# A nanobody against a phage head-tail connector protein

The surface this nanobody covers consists of helices and an adjoining loop on the phage gp6-like head-tail connector protein from Ligilactobacillus agilis. It offers a mix of aromatic, aliphatic and charged side chains. All structures and binding outcomes here come from computer prediction, not from laboratory measurement.

Target sequence: MVTVEDLKNSLRIDNVEDDKLIQTFINSAESYIKSAVGKQADSLENDDRYKVAVIFLAGMYYQKRAETEVKIPYQIRSIIGQLQAEYQ

Starting nanobody: QVQLQESGGGLVQAGDSLRLSCAASGRTSNILFMGWFRQAPGKEREFVAASAPVAEYADSVKGRFTISRNNAKNTVYLQMNSLKPEDTAVYYCVALVAIIDDDDGDEYVTFYWGQGTQVTVSS

Co-folded model of the target and the binder:
């Protein structure tokens, strides 16, 4: 399970002002990956690849929220593809 | 290539309710979240609520505001109850959208913002 504190530690955020926004981005990243994977999403919560992808995406949403367009890296798409194949 | 249209703002008295709406149109096939920020005069824009699809609320509005989303209409609503003068602000709809670029096949995420709707709460 990825927490607000996990993301804040990854991004070196040391205040609480954005905690609810950060939780929103974590929720968005989780929903995005779980939708791509399908009905076995409950078992994803313990997969380290899933956790890495959630932290990266949520961090990207947070850090890049003022930018026009932000590309999802192929490395993240590759992780999602592996999870899709494994957890169908 | 996403447009957000807000409605429902206005002038009310403390204790009243308002319901804001925001409809997304355009390339809306993959909206990751929709939500609301607000900005009071002389203050920074602040988070109010979002649906992703789990709802999150700023502490200052929790218990008084309810966010809901109609995915078929790509529309988000903010029911604002027990309004207080400190809720006075311009309320902005926001959406995070993932779009595949037809030219290069890559997937991009972009924040889209509405024009804002004024909510004024008098005492």

Residues are numbered sequentially along each chain, without an antibody numbering scheme. Every mutation is in the binder, and each mutant is compared with the working design, the best one so far.

## CDR3 and the target loop

Binder V109, in CDR3, rests against target Y61, V70 and I72 and shares a backbone hydrogen bond with V70. After V109→F, how well does the nanobody bind?

Prediction: Probably better than before, so this mutant becomes the working design. F109 keeps the backbone bond and contacts target M60, Y61 and V70, while binder T110 gains contacts with target T68 and E69. The larger ring seems to fill a hydrophobic space between helix and loop.

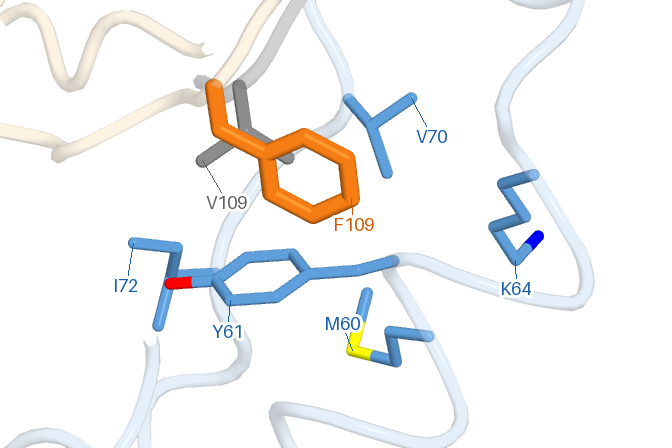
V109→F near target M60, Y61, V70 and I72, with the old side chain gray, the new one orange and target residues blue. Each close-up shows one of several predicted models, with close polar atoms joined by dashes; the discussion ignores those that don't recur across predictions.

Binder F111, also in CDR3, lies against target F25, Y61 and R65. Does F111→R improve affinity?

Prediction: No, modelled affinity drops. Arginine hydrogen-bonds to the target's loop backbone but gives up the ring's packing. Binder F109 shifts away from target M60 and V70, and framework F37 loses target L21. Polar bonds apparently cannot replace the aromatic contact.

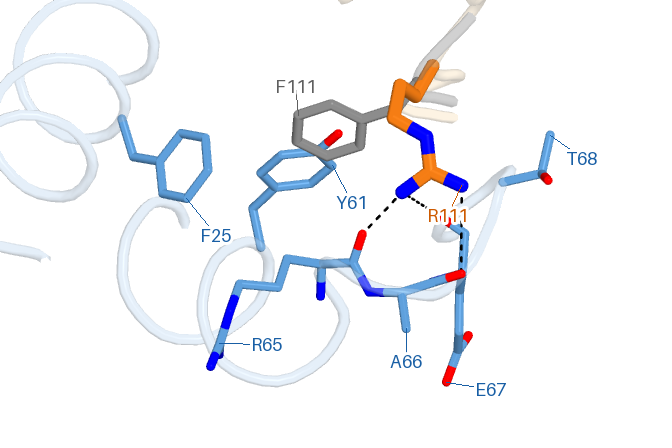
F111→R with target F25, Y61 and R65 through T68.

Would you keep or drop F111→N, which puts a small amide in place of that same ring?

Prediction: Drop it; computed binding suffers. N111 bonds to the backbone of target E67 and T68 but leaves F25, Y61 and R65. Since a neutral residue also loses, missing packing is a likelier cause than charge alone.

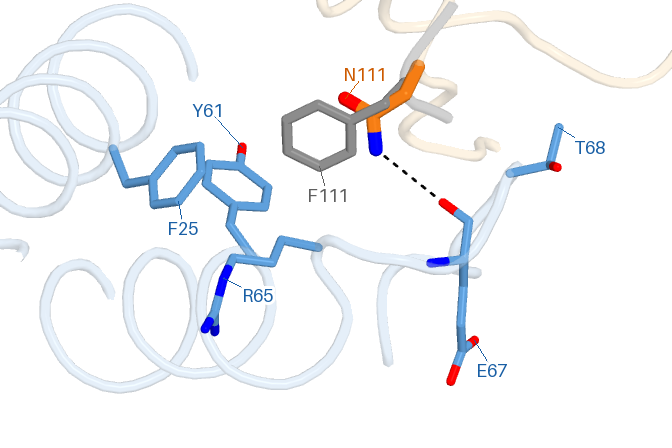
F111→N with target F25, Y61, R65, E67 and T68.

Binder F109 contacts target M60, Y61 and V70. Does F109→L strengthen, weaken or preserve binding?

Prediction: Weakens it greatly, by this estimate. Leucine keeps the backbone bond and touches target Y61 and I72, but misses M60, and binder T110 loses its bond to target E69. Like valine, it may lack the reach and flat shape this site suits.

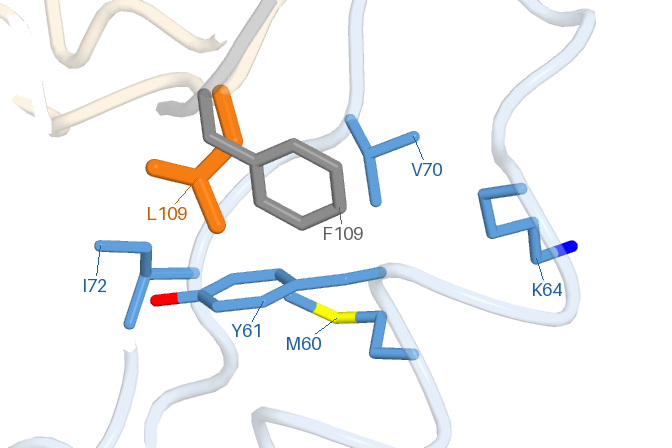
F109→L with target M60, Y61, V70 and I72.

## The helices and the acidic stretch of CDR3

Binder E56, in CDR2, leans on target Q23. E107, in CDR3, hydrogen-bonds to target Y32, touches Y32 and I72, and pairs with the I72 backbone. How does E56→D + E107→L bind?

Prediction: Probably far less well. The shorter D56 only grazes the helix. L107 keeps the backbone pairing and touches target I72 and R77, but cannot hydrogen-bond to Y32. Either loss could be responsible.

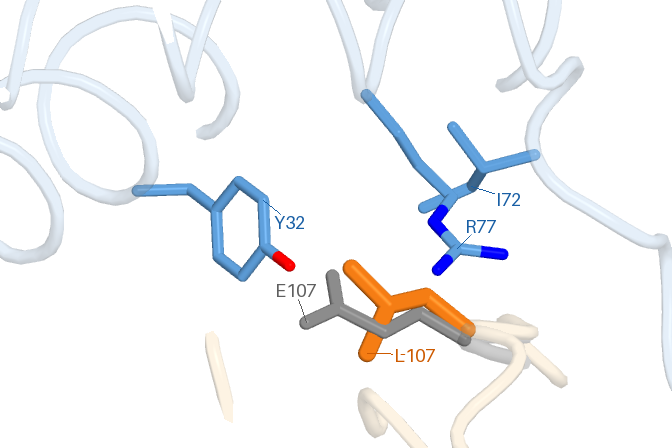
E107→L with target Y32, I72 and R77.

Binder N30, in CDR1, brushes target Y32, while L96, in CDR3, sits against target Y61. Does N30→S + L96→I improve affinity?

Prediction: No, expected affinity falls sharply. S30 has no steady contact, and I96 touches target F25 as well as Y61. These contacts do not explain the drop, and neither mutation can be singled out.

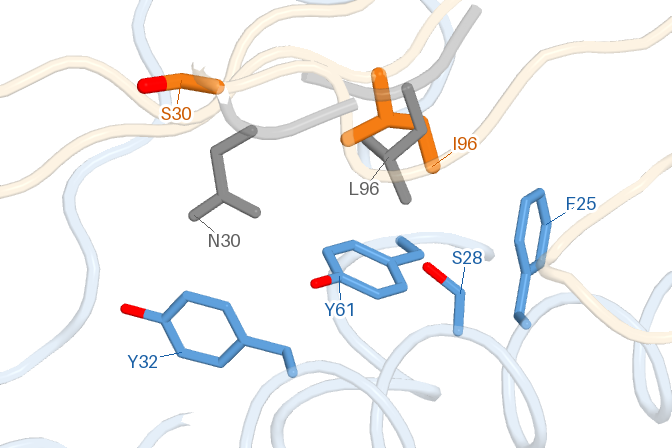
N30→S + L96→I with target F25, S28, Y32 and Y61.

Binder D59, in CDR2, forms a salt bridge with target K20. Is D59→E one to keep or drop?

Prediction: Either way; modelled binding hardly shifts, and the working design retains D59. The longer glutamate only skims K20, suggesting that this bridge contributes little.

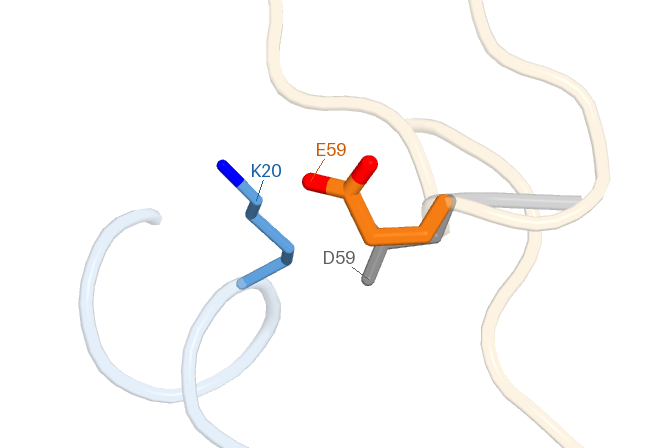
D59→E with target K20.

Binder D104, in CDR3, has no lasting contact with the target. Does D104→S strengthen, weaken or preserve binding?

Prediction: Preserves it, by this estimate. Serine makes no steady contact either, so the charge here seems dispensable. The mutation is not carried forward.

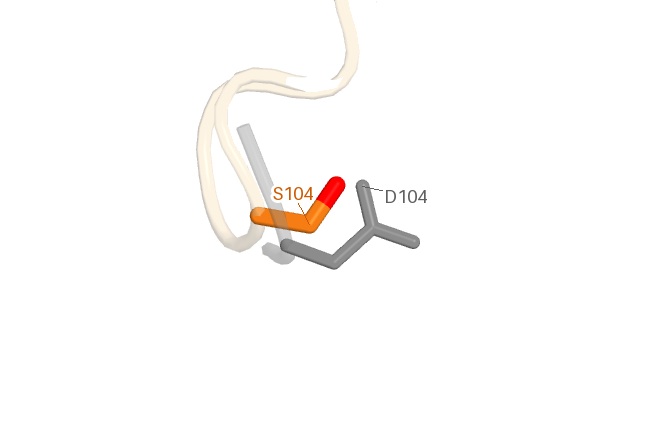
D104→S, with no target residue close enough to be drawn.

Nearby, binder D106 lies along target K71 and forms salt bridges with K71 and R77. After D106→S, how well does the nanobody bind?

Prediction: Probably about as well as before, and D106 stays. Serine loses both bridges and scarcely reaches either partner. Surface charge pairs compete with water, which may explain their small effect.

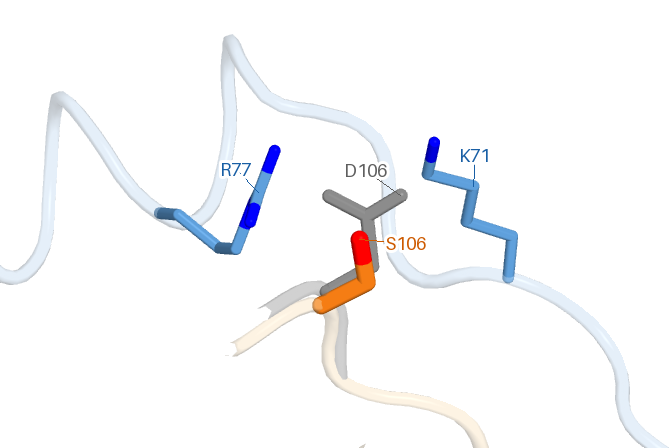
D106→S with target K71 and R77.

Binder V54, in CDR2, makes glancing contact with target N27. Does V54→T improve affinity?

Prediction: No, computed affinity is steady, and V54 stays. The similarly shaped threonine is just as marginal to N27, so its hydroxyl appears to add nothing.

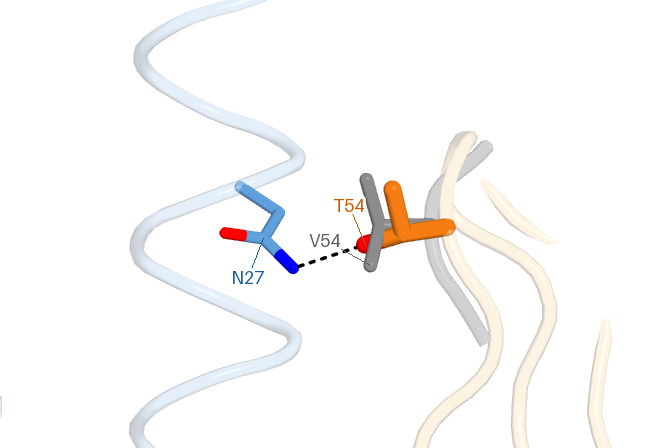
V54→T with target N27.

## The helical face

Binder L96 touches target Y61, and F109 touches target M60, Y61 and V70. Would you keep or drop L96→K + F109→Y?

Prediction: Drop it; expected binding suffers badly. The complex cannot be placed with confidence, so new contacts are unknown. Burying a charge or a hydroxyl near Y61 could be costly, but the two effects cannot be separated.

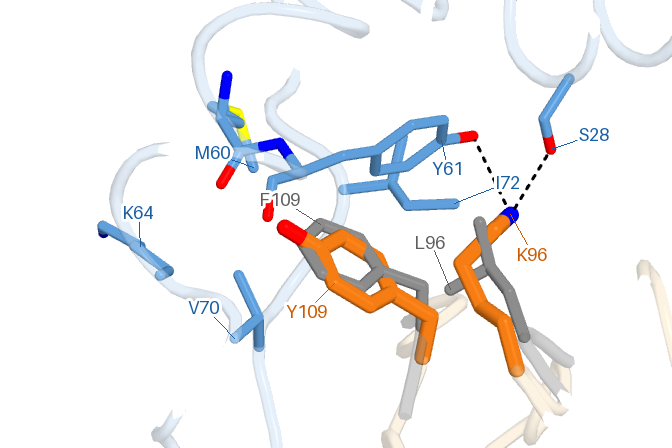
L96→K + F109→Y with target S28, M60, Y61, V70 and I72.

In CDR2, binder A52 lightly brushes target T24, N27, S28 and S31, while P53 has no steady contact. Does A52→T + P53→G strengthen, weaken or preserve binding?

Prediction: Strengthens it, by this estimate, and the mutant becomes the working design. T52 settles against target N27, while G53 makes no regular contact. Threonine may fill a small gap, and glycine may let the loop relax; the credit belongs to the pair.

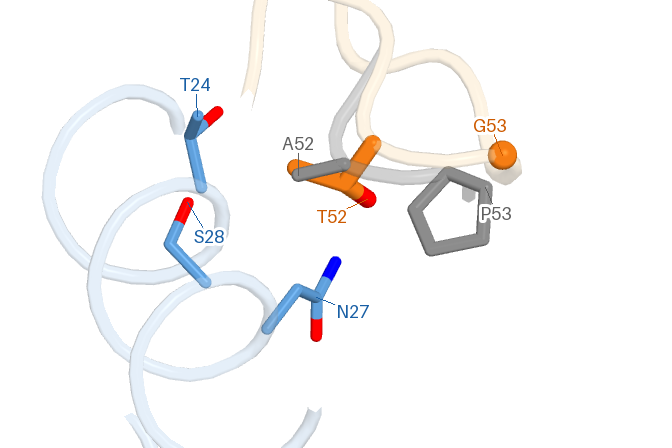
A52→T + P53→G with target T24, N27 and S28.

Binder T52 now rests on target N27, and the backbone of G105, in CDR3, hydrogen-bonds to target R77. How does T52→R + G105→D bind?

Prediction: Probably much less well. R52 trades the N27 packing for a hydrogen bond to target S31, while D105 keeps the backbone bond. Arginine may be too bulky, or CDR3 may need glycine's flexibility.

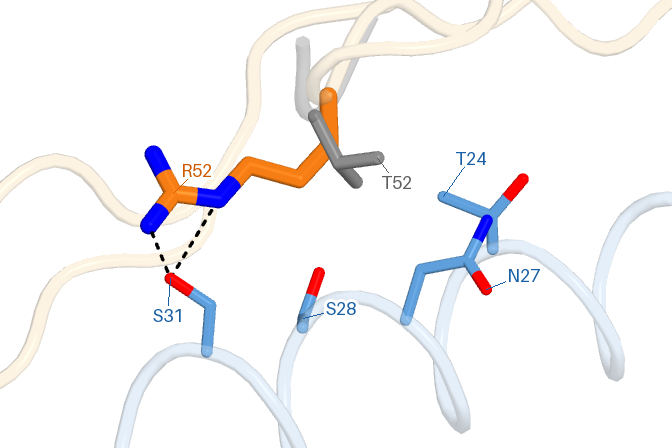
T52→R with target T24, N27, S28 and S31.

Binder F33, in CDR1, covers target T24 and F25. Does F33→I improve affinity?

Prediction: No, modelled affinity drops steeply. Isoleucine still touches both and adds target S28, as does binder T52, but binder A98 loses target Y32. The contacts alone hardly explain so large a fall; a flat ring may fit the helix better than a branched chain.

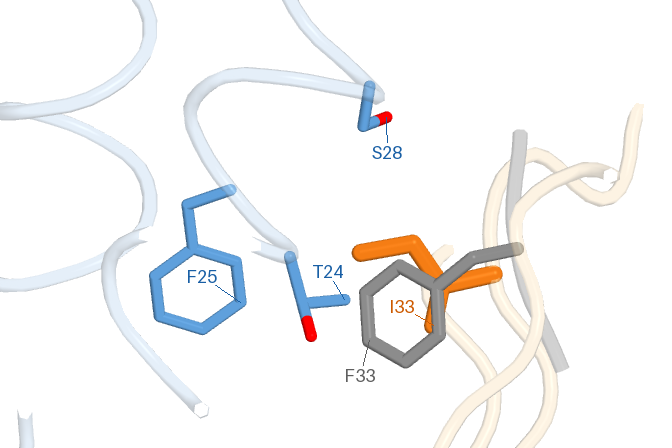
F33→I with target T24, F25 and S28.

## Where CDR3 and CDR2 meet the target

Binder T110, in CDR3, touches target T68 and hydrogen-bonds to the E69 backbone. Is T110→V one to keep or drop?

Prediction: Drop it; computed binding suffers. Valine rests against E69 without the hydrogen bond, and added packing of binder E107 against target Y32 and I72 does not compensate. The two side chains have similar shapes, so the hydroxyl probably matters.

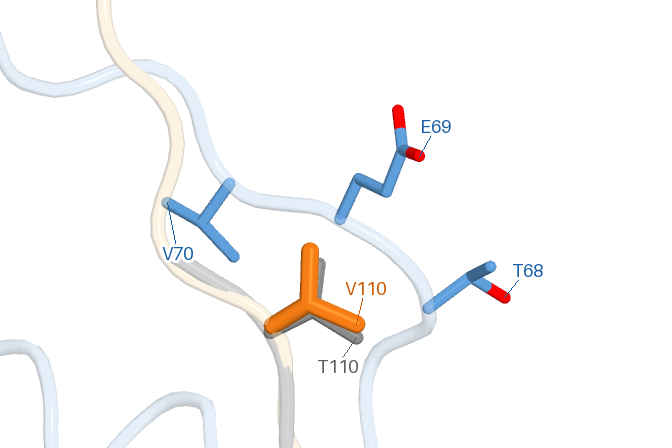
T110→V with target T68, E69 and V70.

Binder V54 still only skims target N27. Does V54→I strengthen, weaken or preserve binding?

Prediction: Preserves it, by this estimate, and V54 stays. Isoleucine also just grazes N27, though binder T52 gains target S28. As with threonine, the position seems too peripheral to matter much.

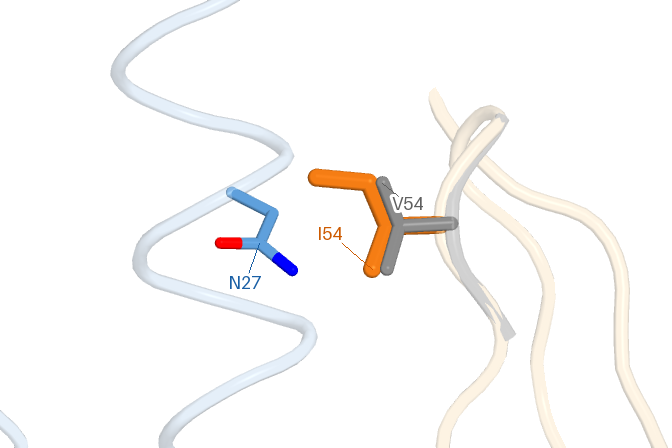
V54→I with target N27.

Binder L96 lies against target Y61. After L96→Y, how well does the nanobody bind?

Prediction: Probably far less well, with no reliable binding arrangement to inspect. Tyrosine may crowd a tight space. Together with the isoleucine and lysine mutants, each of which carries a second mutation, this suggests a site particular about shape.

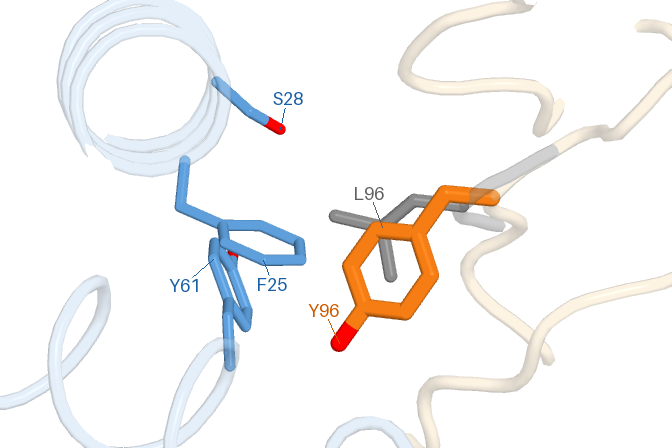
L96→Y with target F25, S28 and Y61.

Binder F109 contacts target M60, Y61 and V70, and F111 contacts target F25, Y61 and R65. Does F109→L + F111→K improve affinity?

Prediction: No, expected affinity falls a long way. L109 keeps its backbone bond but packs only against target I72, and K111 bonds to the loop backbone. Both leave Y61, and binder F37 loses target L21. Lost aromatic packing is the likely cause, as in the single mutants at these positions.

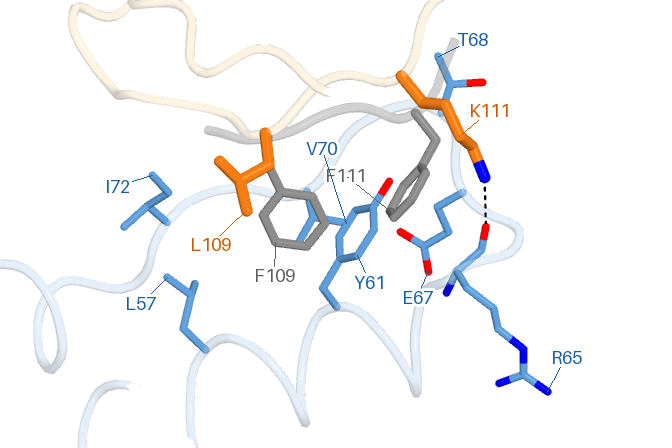
F109→L + F111→K with target Y61, R65, T68, V70 and I72.

## What this target wants

The best design carries A52→T + P53→G + V109→F. It is predicted to bind far better than the starting nanobody, with a confidently modelled interface.

Final sequence: QVQLQESGGGLVQAGDSLRLSCAASGRTSNILFMGWFRQAPGKEREFVAASTGVAEYADSVKGRFTISRNNAKNTVYLQMNSLKPEDTAVYYCVALVAIIDDDDGDEYFTFYWGQGTQVTVSS

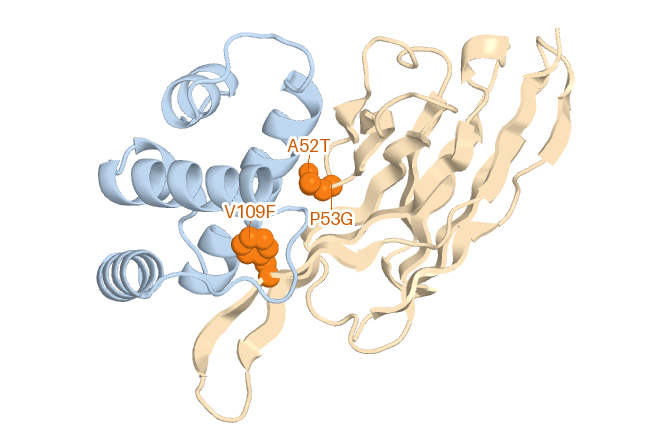
The whole final complex, with the target pale blue, the binder pale orange and side chains that differ from the start as orange spheres.

The predictions favor a hydrophobic core around target F25, M60 and Y61, covered by phenylalanines at binder positions 33, 109 and 111 and leucine at 96. Along the target loop, they favor the hydroxyl of binder T110, beside backbone pairing from binder 107 and 109 to target I72 and V70. In CDR2 they favor T52 with G53, near target N27. Binder E56, E107 and G105 are safest retained, though each is changed only in a double mutant. Framework F37 and F47 cover target L21 but go untested.

Binder positions 54, 59, 104 and 106 tolerate the substitutions tried, even where salt bridges disappear. The predictions argue against aliphatic replacements for the rings at 33 and 109, polar or charged residues at 111, a bulky ring at 96, and removing the hydroxyl at 110.